The binder covers a patch on an oyster C-type lectin domain-containing protein, where a helix lies beside a loop bearing exposed hydrophobic side chains and a few charges.

Target: MENLSTVVLLACLYFPFSEASCVHGWVTFRDKCYFFGKTKETWYAASALCQSFGSKLAEPVTQEEVVFLGRETMQIGNNGDYFIGIHDIFLEGEWMYAYSRKPVTLTMPWASGNPDNYHEEDCVEIDSSPQFHGMWGDALCSYPLYYICEYDSSEYIQAPAVIG

Starting design, an 88-residue minibinder: GIKEEFEKELEKKLKPKFEEDEWEYLRKFFRKNFDEFYSYLKSKSEKYGLSQKEIQKRIIKIVEFEGKIVKPWKRLGLLDFLNNLLNN

The two are predicted to dock like this:
Amino acid sequence: MENLSTVVLLACLYFPFSEASCVHGWVTFRDKCYFFGKTKETWYAASALCQSFGSKLAEPVTQEEVVFLGRETMQIGNNGDYFIGIHDIFLEGEWMYAYSRKPVTLTMPWASGNPDNYHEEDCVEIDSSPQFHGMWGDALCSYPLYYICEYDSSEYIQAPAVIG
Amino acid sequence: GIKEEFEKELEKKLKPKFEEDEWEYLRKFFRKNFDEFYSYLKSKSEKYGLSQKEIQKRIIKIVEFEGKIVKPWKRLGLLDFLNNLLNN
């Protein structure tokens, strides 16, 4: 396998072209695609909407993802709060990922005075207000907020296109 | 047993909230995972002051959460809609 045409053939097999880019309207970060919801929904409704897009509420598992999400919410500029897929519904103070059902082990960047689990504020949100700079708070899961969806851009089956 | 006692309360609280096929899924989910959920919450009971009644309430929350949040009911309906549109 030493001739030029053999080398060219092997080179073509070893240059996989970039396959996965995010569907239109989603933001790429590393191997994930994120959608920043434009309507306010309860945490439960937001989860259902993300799933209808072939995705899930965002489950950041690295500090780099945490920083990225905070910055992106700040860049939107609406001072909004954004639900992500982290909660302590089952046991107060025991934060878990909604979809993967695993305990959160990364350092959660709580805004000053959070988490405040007063009155069962069991759902995590990213607060993009100037006061909190994309750090995290806890909120009532029934209170409507914006939301963030994610899917893995390396997945075999791509999420449906975002309709709105 | 305790599992059967918890299942009776689960049915009372959740069956009215779900369609028949959804409830059958959740009953199977509960039966499959009860020992794991109970052992986990029991291991936390001393730290958080969990009575058996409090453990029962939390297991009901876990099962309700599975039915409302983790199960992709809307995605399946969307796929059916898109499939019908493309085949017409």

At the start, the binder's second helix meets Leu91 and Glu94 of the target loop. Its third helix reaches the target's Phe90 and Arg101, along with Trp43 and Tyr44 on the target helix. All structures and binding effects here are computed rather than measured, and could be mistaken. Each candidate is built on the working design, the best so far, and compared with it.

## Candidate 1: R58E, F65I, E66R

It would seem that R58E, F65I and E66R together leave affinity for the target lower. In the binder's third helix, Arg58 hydrogen-bonds to the backbone of target Phe90, Phe65 rests against target Trp43, Ile89 and Phe90, and Glu66 pairs with target Arg101. The variant cannot be placed reliably. Either charge reversal or the lost ring could be responsible.

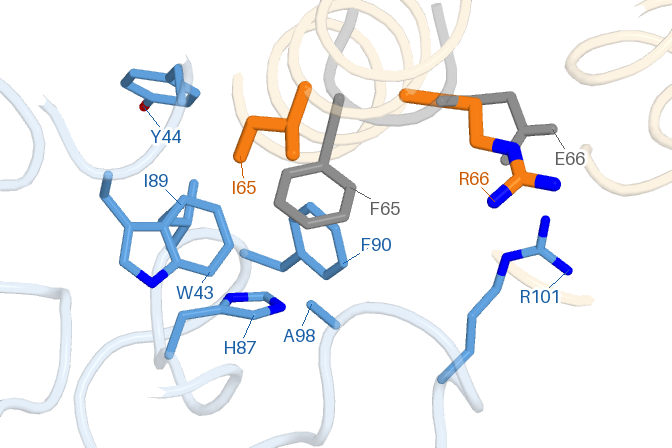
F65I and E66R on the earlier pose near target Trp43, Phe90 and Arg101, with old side chains gray, new ones orange and target residues blue. In every panel, a dashed line is a polar contact in that particular model; the discussion ignores those that don't recur across predictions.

## Candidate 2: Y40K, K47S, Y48H

Carrying Y40K, K47S and Y48H, the design is predicted to bind more weakly. These second-helix positions face target Glu94: Tyr40 grazes it, Lys47 forms a salt bridge, and Tyr48 donates a hydrogen bond while covering target Leu91. No dependable pose emerges. Shorter side chains at 47 and 48 may fail to reach, though no edit is isolated.

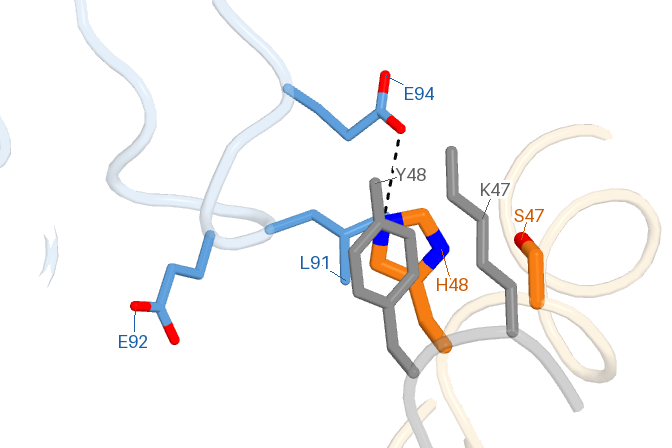
Y48H and K47S beside target Leu91, Glu92 and Glu94.

## Candidate 3: F81Y

With F81Y, predicted binding is enhanced. Phe81, in the binder's fourth helix, has no lasting target contact. Tyrosine adds a hydroxyl and just brushes target Ser52, and the binder shifts position. So light a touch hardly explains the gain. F81Y enters the working design.

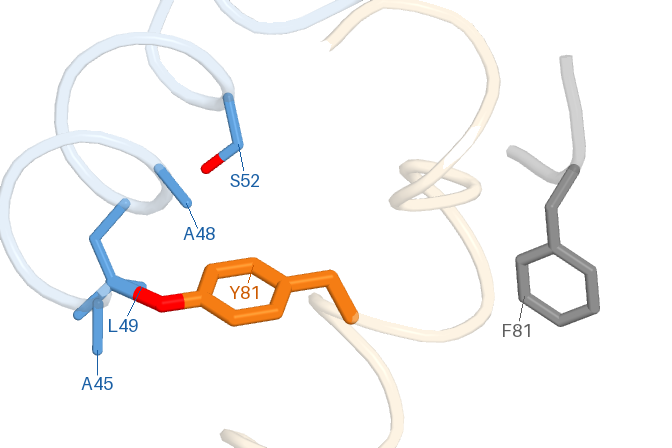
F81Y near target Ala48, Leu49 and Ser52, with the old binder laid onto the new pose.

## Candidate 4: Y40M

In the Y40M variant, modelled recognition of the target is far poorer. In the shifted pose, binder Tyr40 hydrogen-bonds to target Glu94 and leans on target Pro103. Methionine has neither hydroxyl nor ring, which may be why the variant finds no convincing placement.

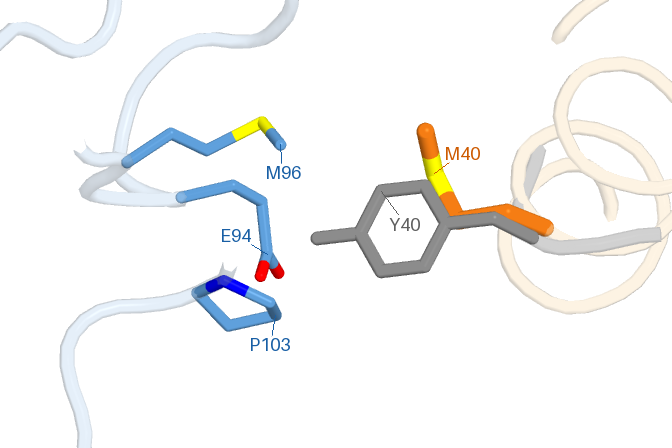
Y40M beside target Glu94, Met96 and Pro103.

## Candidate 5: F65L

F65L would seem to lower predicted affinity. Binder Phe65 lies against target Trp43, Phe90 and Ala98, whereas with leucine the pose becomes uncertain. In this arrangement, a smaller aliphatic side chain probably fills the aromatic patch less well.

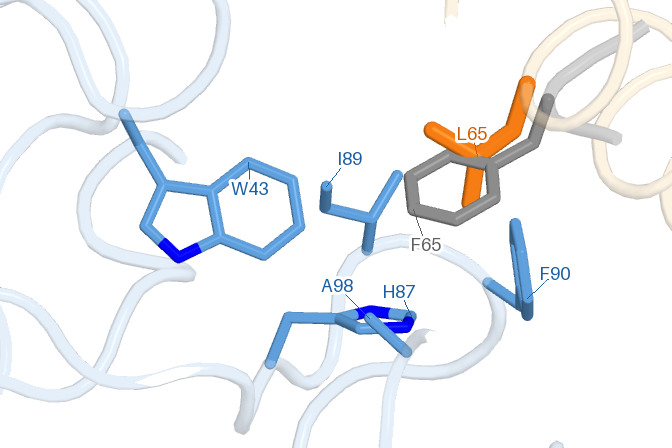
F65L on the earlier pose, near target Trp43, Phe90 and Ala98.

## Candidate 6: R58E, I69W, V70F

Carrying R58E, I69W and V70F, the binder is expected to be much weaker. Binder Ile69 fits against target Trp43 and Tyr44, Val70 against target Tyr99, and Arg58 still bonds to the target's Phe90 backbone. The variant has no trustworthy pose. Two large rings may crowd the interface, and glutamate cannot donate arginine's hydrogen bond, but these effects cannot be separated.

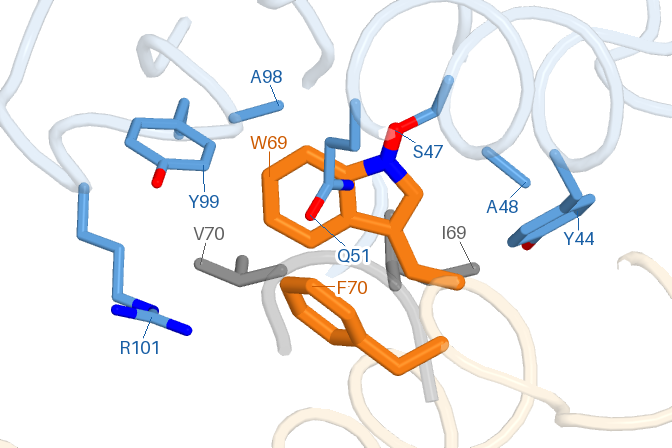
I69W and V70F near target Tyr44, Gln51 and Tyr99.

## Candidate 7: W73F

With W73F, computed binding is greatly enhanced. Trp73, in the binder's third helix, makes no sustained contact, but the smaller phenylalanine settles onto target Ala48 and Gln51, and the pose shifts. Binder Asn33 and Glu36 now engage target Arg101, and Phe37 meets target Phe90. In exchange, Arg58 leaves target Leu91, and Phe65 leaves target Phe90 and Ala98. The smaller ring plausibly lets the helices seat better. W73F is kept.

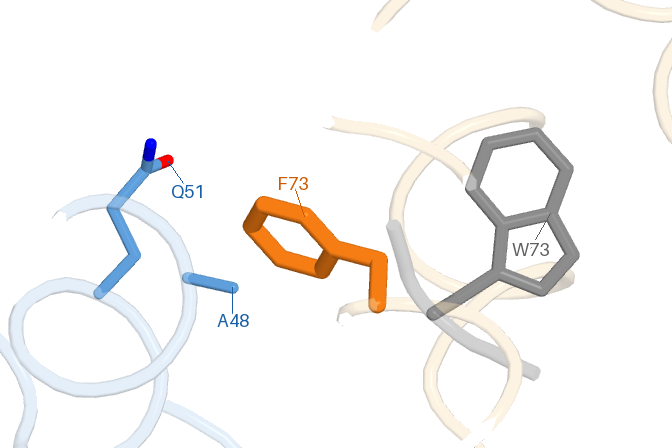
W73F against target Ala48 and Gln51, with the old binder laid onto the new pose.

## Candidate 8: N84K

In the N84K variant, predicted recognition is about equal to that of the working design. Neither side chain at this fourth-helix position holds a target contact, so the added charge presumably has no partner. Asn84 stays.

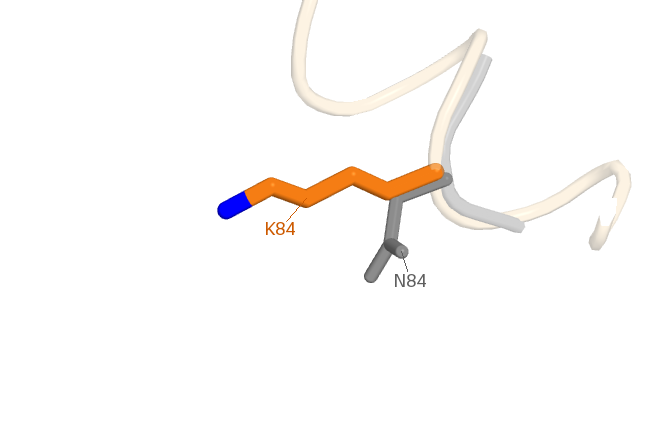
N84K, with no target residue close enough to draw.

## Candidate 9: L78I

It would seem that L78I leaves modelled affinity far lower. Both isomers touch target Ser52 from the binder's fourth helix, and the variant even adds contacts with target Leu91, Ala159 and Ala161. The contacts therefore do not explain the loss. Isoleucine branches next to the backbone, which may suit this helix poorly.

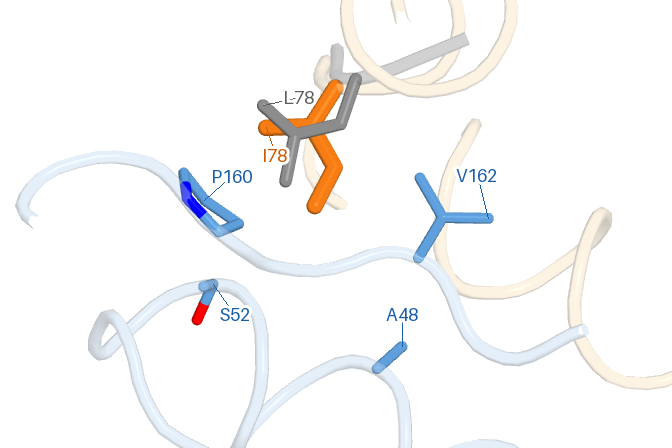
L78I near target Ala48, Ser52 and Pro160.

## Candidate 10: F29A

Carrying F29A, the binder is predicted to be far weaker. Phe29, in its second helix, only skims target Arg101. Yet with alanine that touch disappears, binder Phe37 also loses Arg101, and Leu50 loses target Leu91. The ring may brace the helix that presents the binding residues.

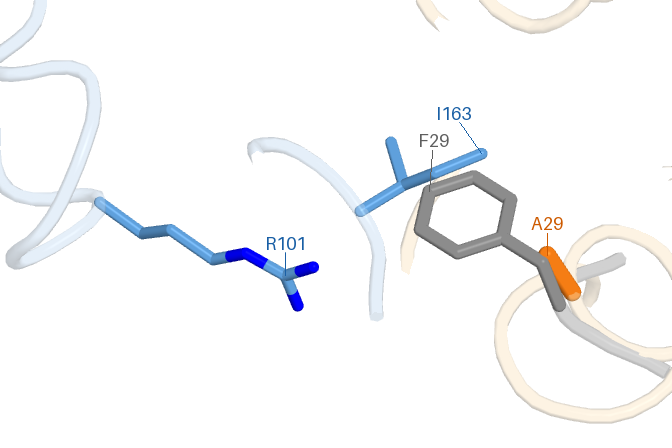
F29A near target Arg101 and Ile163.

## Candidate 11: N33E

With N33E, predicted binding is essentially preserved. Binder Asn33's hydrogen bond to target Arg101 becomes a salt bridge, and Arg58 regains target Leu91, but neighboring Glu36 loses its own bridge to Arg101. One acid seems simply to replace the other. The edit is not kept.

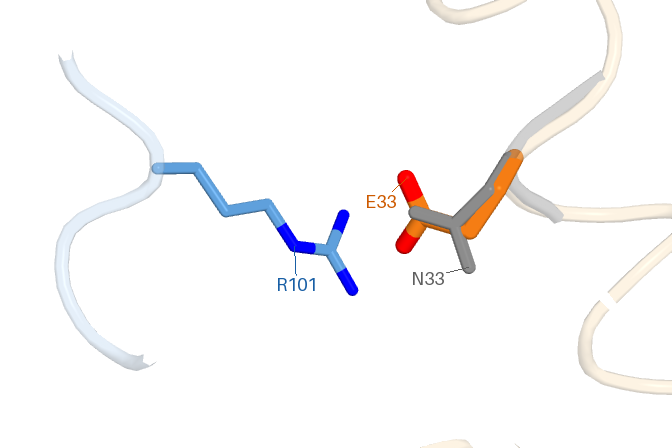
N33E beside target Arg101.

## Candidate 12: F73D

In the F73D variant, computed recognition is far poorer. The short, charged aspartate gives up the ring's packing on target Ala48 and Gln51. The pose shifts, binder Phe65 returns to target Phe90 and Ala98, and the contacts gained by Asn33, Glu36 and Phe37 in candidate 7 vanish. That seating apparently depends on a nonpolar group of suitable size at 73.

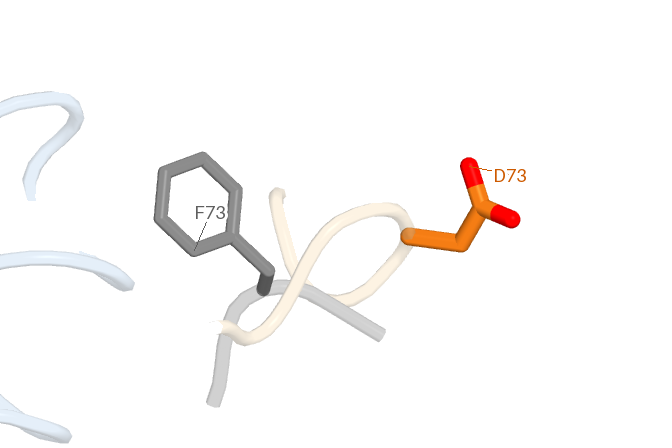
F73D with the old binder laid onto the new pose and no target residue close enough to draw.

## Candidate 13: Y81A

Y81A would seem to reduce predicted affinity. In the current pose, binder Tyr81 rests on target Pro160, which alanine does not reach. Aromatic rings stack well on proline, so that lost contact is a plausible cause.

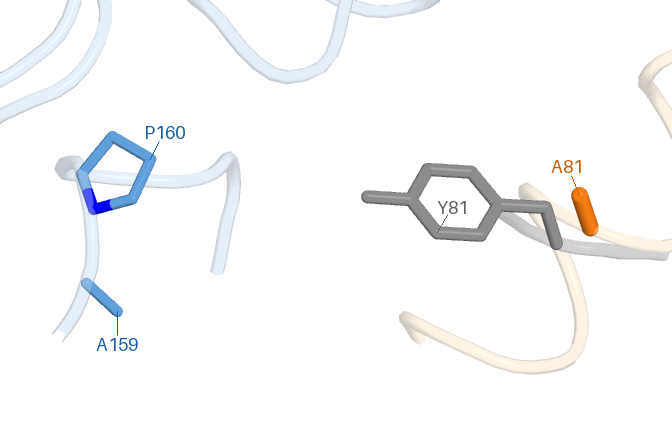
Y81A beside target Ala159 and Pro160.

## Candidate 14: F65E, L78R, L85K

Carrying F65E, L78R and L85K, the binder is expected to be stronger. Binder Phe65 packs on target Trp43, Tyr44, His87 and Ile89; glutamate keeps Tyr44 and Ile89 and hydrogen-bonds to Tyr44. Arg78 retains leucine's contact with target Ser52 and adds a bond to its backbone. Where Leu85 had no steady partner, lysine bonds to target Gln51 and Tyr99. Elsewhere, Arg58 regains target Leu91 and Ile69 loses target Trp43.

Long polar side chains can both pack and hydrogen-bond, which may suit this part of the surface. All three edits are carried forward, with no way to apportion the credit.

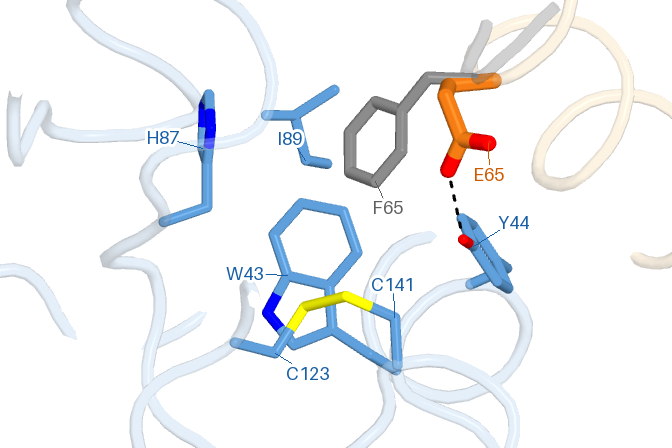
F65E near target Trp43, Tyr44, His87 and Ile89.

## Candidate 15: L76F

With L76F, modelled binding is roughly preserved. Either side chain covers target Ala48 and Leu49 from the binder's third helix, so the extra bulk appears to be tolerated without benefit. Leu76 stays.

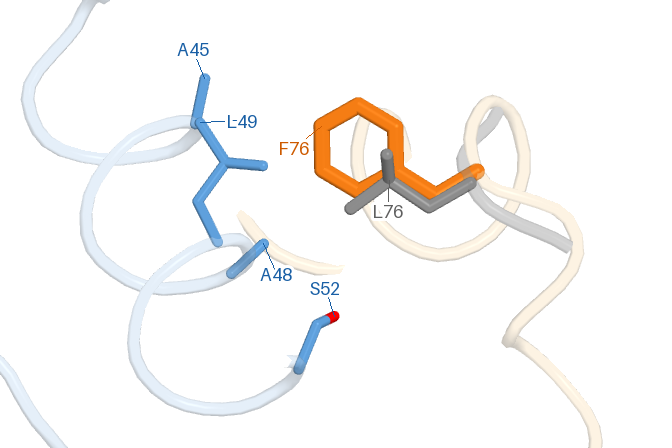
L76F against target Ala48 and Leu49.

## Candidate 16: K85Y

In the K85Y variant, predicted recognition is poorer. Tyrosine keeps lysine's packing and hydrogen bond with target Tyr99 but drops the bond to target Gln51, and binder Pro72 loses target Ala48. The flexible lysine seems better able to serve two polar partners.

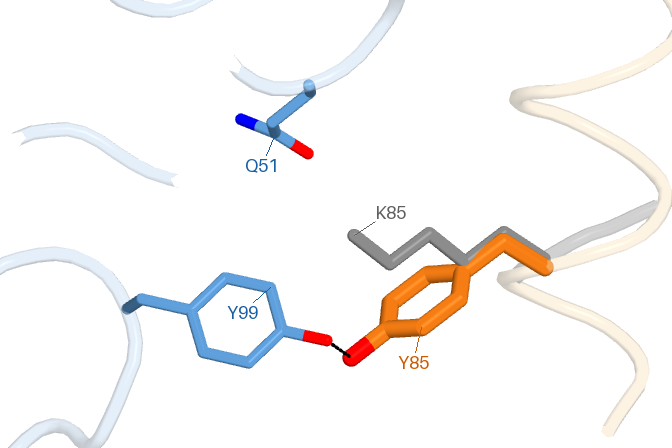
K85Y beside target Gln51 and Tyr99.

## Candidate 17: E36P, L41V, I62M

It would seem that E36P, L41V and I62M leave computed affinity much lower. Proline removes binder Glu36's salt bridge to target Arg101 and may distort the second helix. Valine falls short of target Leu91, which Leu41 reaches, while Met62 keeps isoleucine's contact with target Phe90. Binder Tyr40 and Tyr48 also lose packing on Phe90 and Leu91, respectively. The second-helix edits are likelier causes, but neither is tested alone.

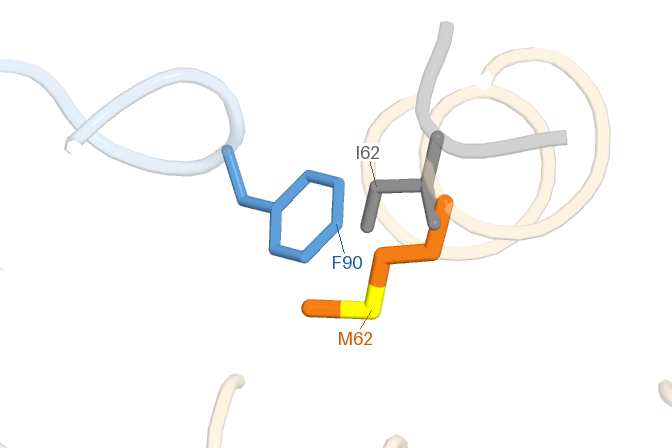
I62M beside target Phe90.

## What the target wants

The best design overall is candidate 14, which combines F65E, W73F, L78R, F81Y and L85K. It has a confidently modelled interface and is predicted to bind far better than the starting design.

Final design: GIKEEFEKELEKKLKPKFEEDEWEYLRKFFRKNFDEFYSYLKSKSEKYGLSQKEIQKRIIKIVEEEGKIVKPFKRLGRLDYLNNKLNN

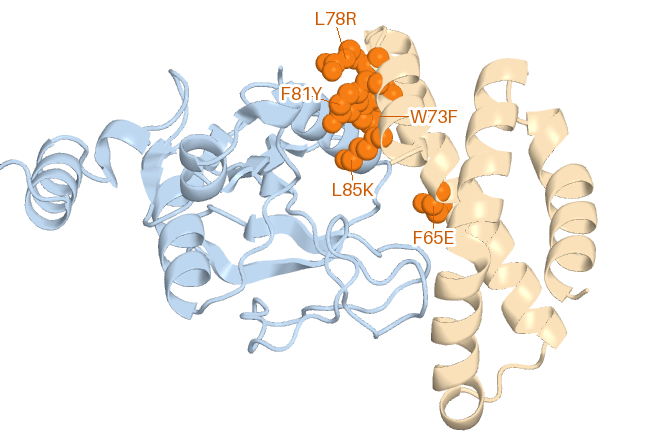
The final complex, with the target pale blue, the binder pale orange and side chains that differ from the start as orange spheres.

On the target loop, the predictions favor hydrophobic cover for Phe90 and Leu91, supplied chiefly by binder Phe37, Tyr40, Leu41, Tyr48, Leu50 and Ile62. The nearby charges take complementary partners: binder Lys44, Lys47 and Tyr48 for target Glu94, and Asn33 and Glu36 for target Arg101.

On the target helix, they favor nonpolar packing around Ala48, with phenylalanine at binder position 73, rather than tryptophan or aspartate, and leucine or phenylalanine at 76. Around this, binder Glu65, Arg78 and Lys85 are favored as a set, hydrogen-bonding to target Tyr44, Ser52, Gln51 and Tyr99.

The predictions argue against stripping the rings from binder positions 29, 40 and 81, or placing leucine at 65, isoleucine at 78 or tyrosine at 85. Added charge brings no expected gain where it has no partner or merely displaces an existing salt bridge.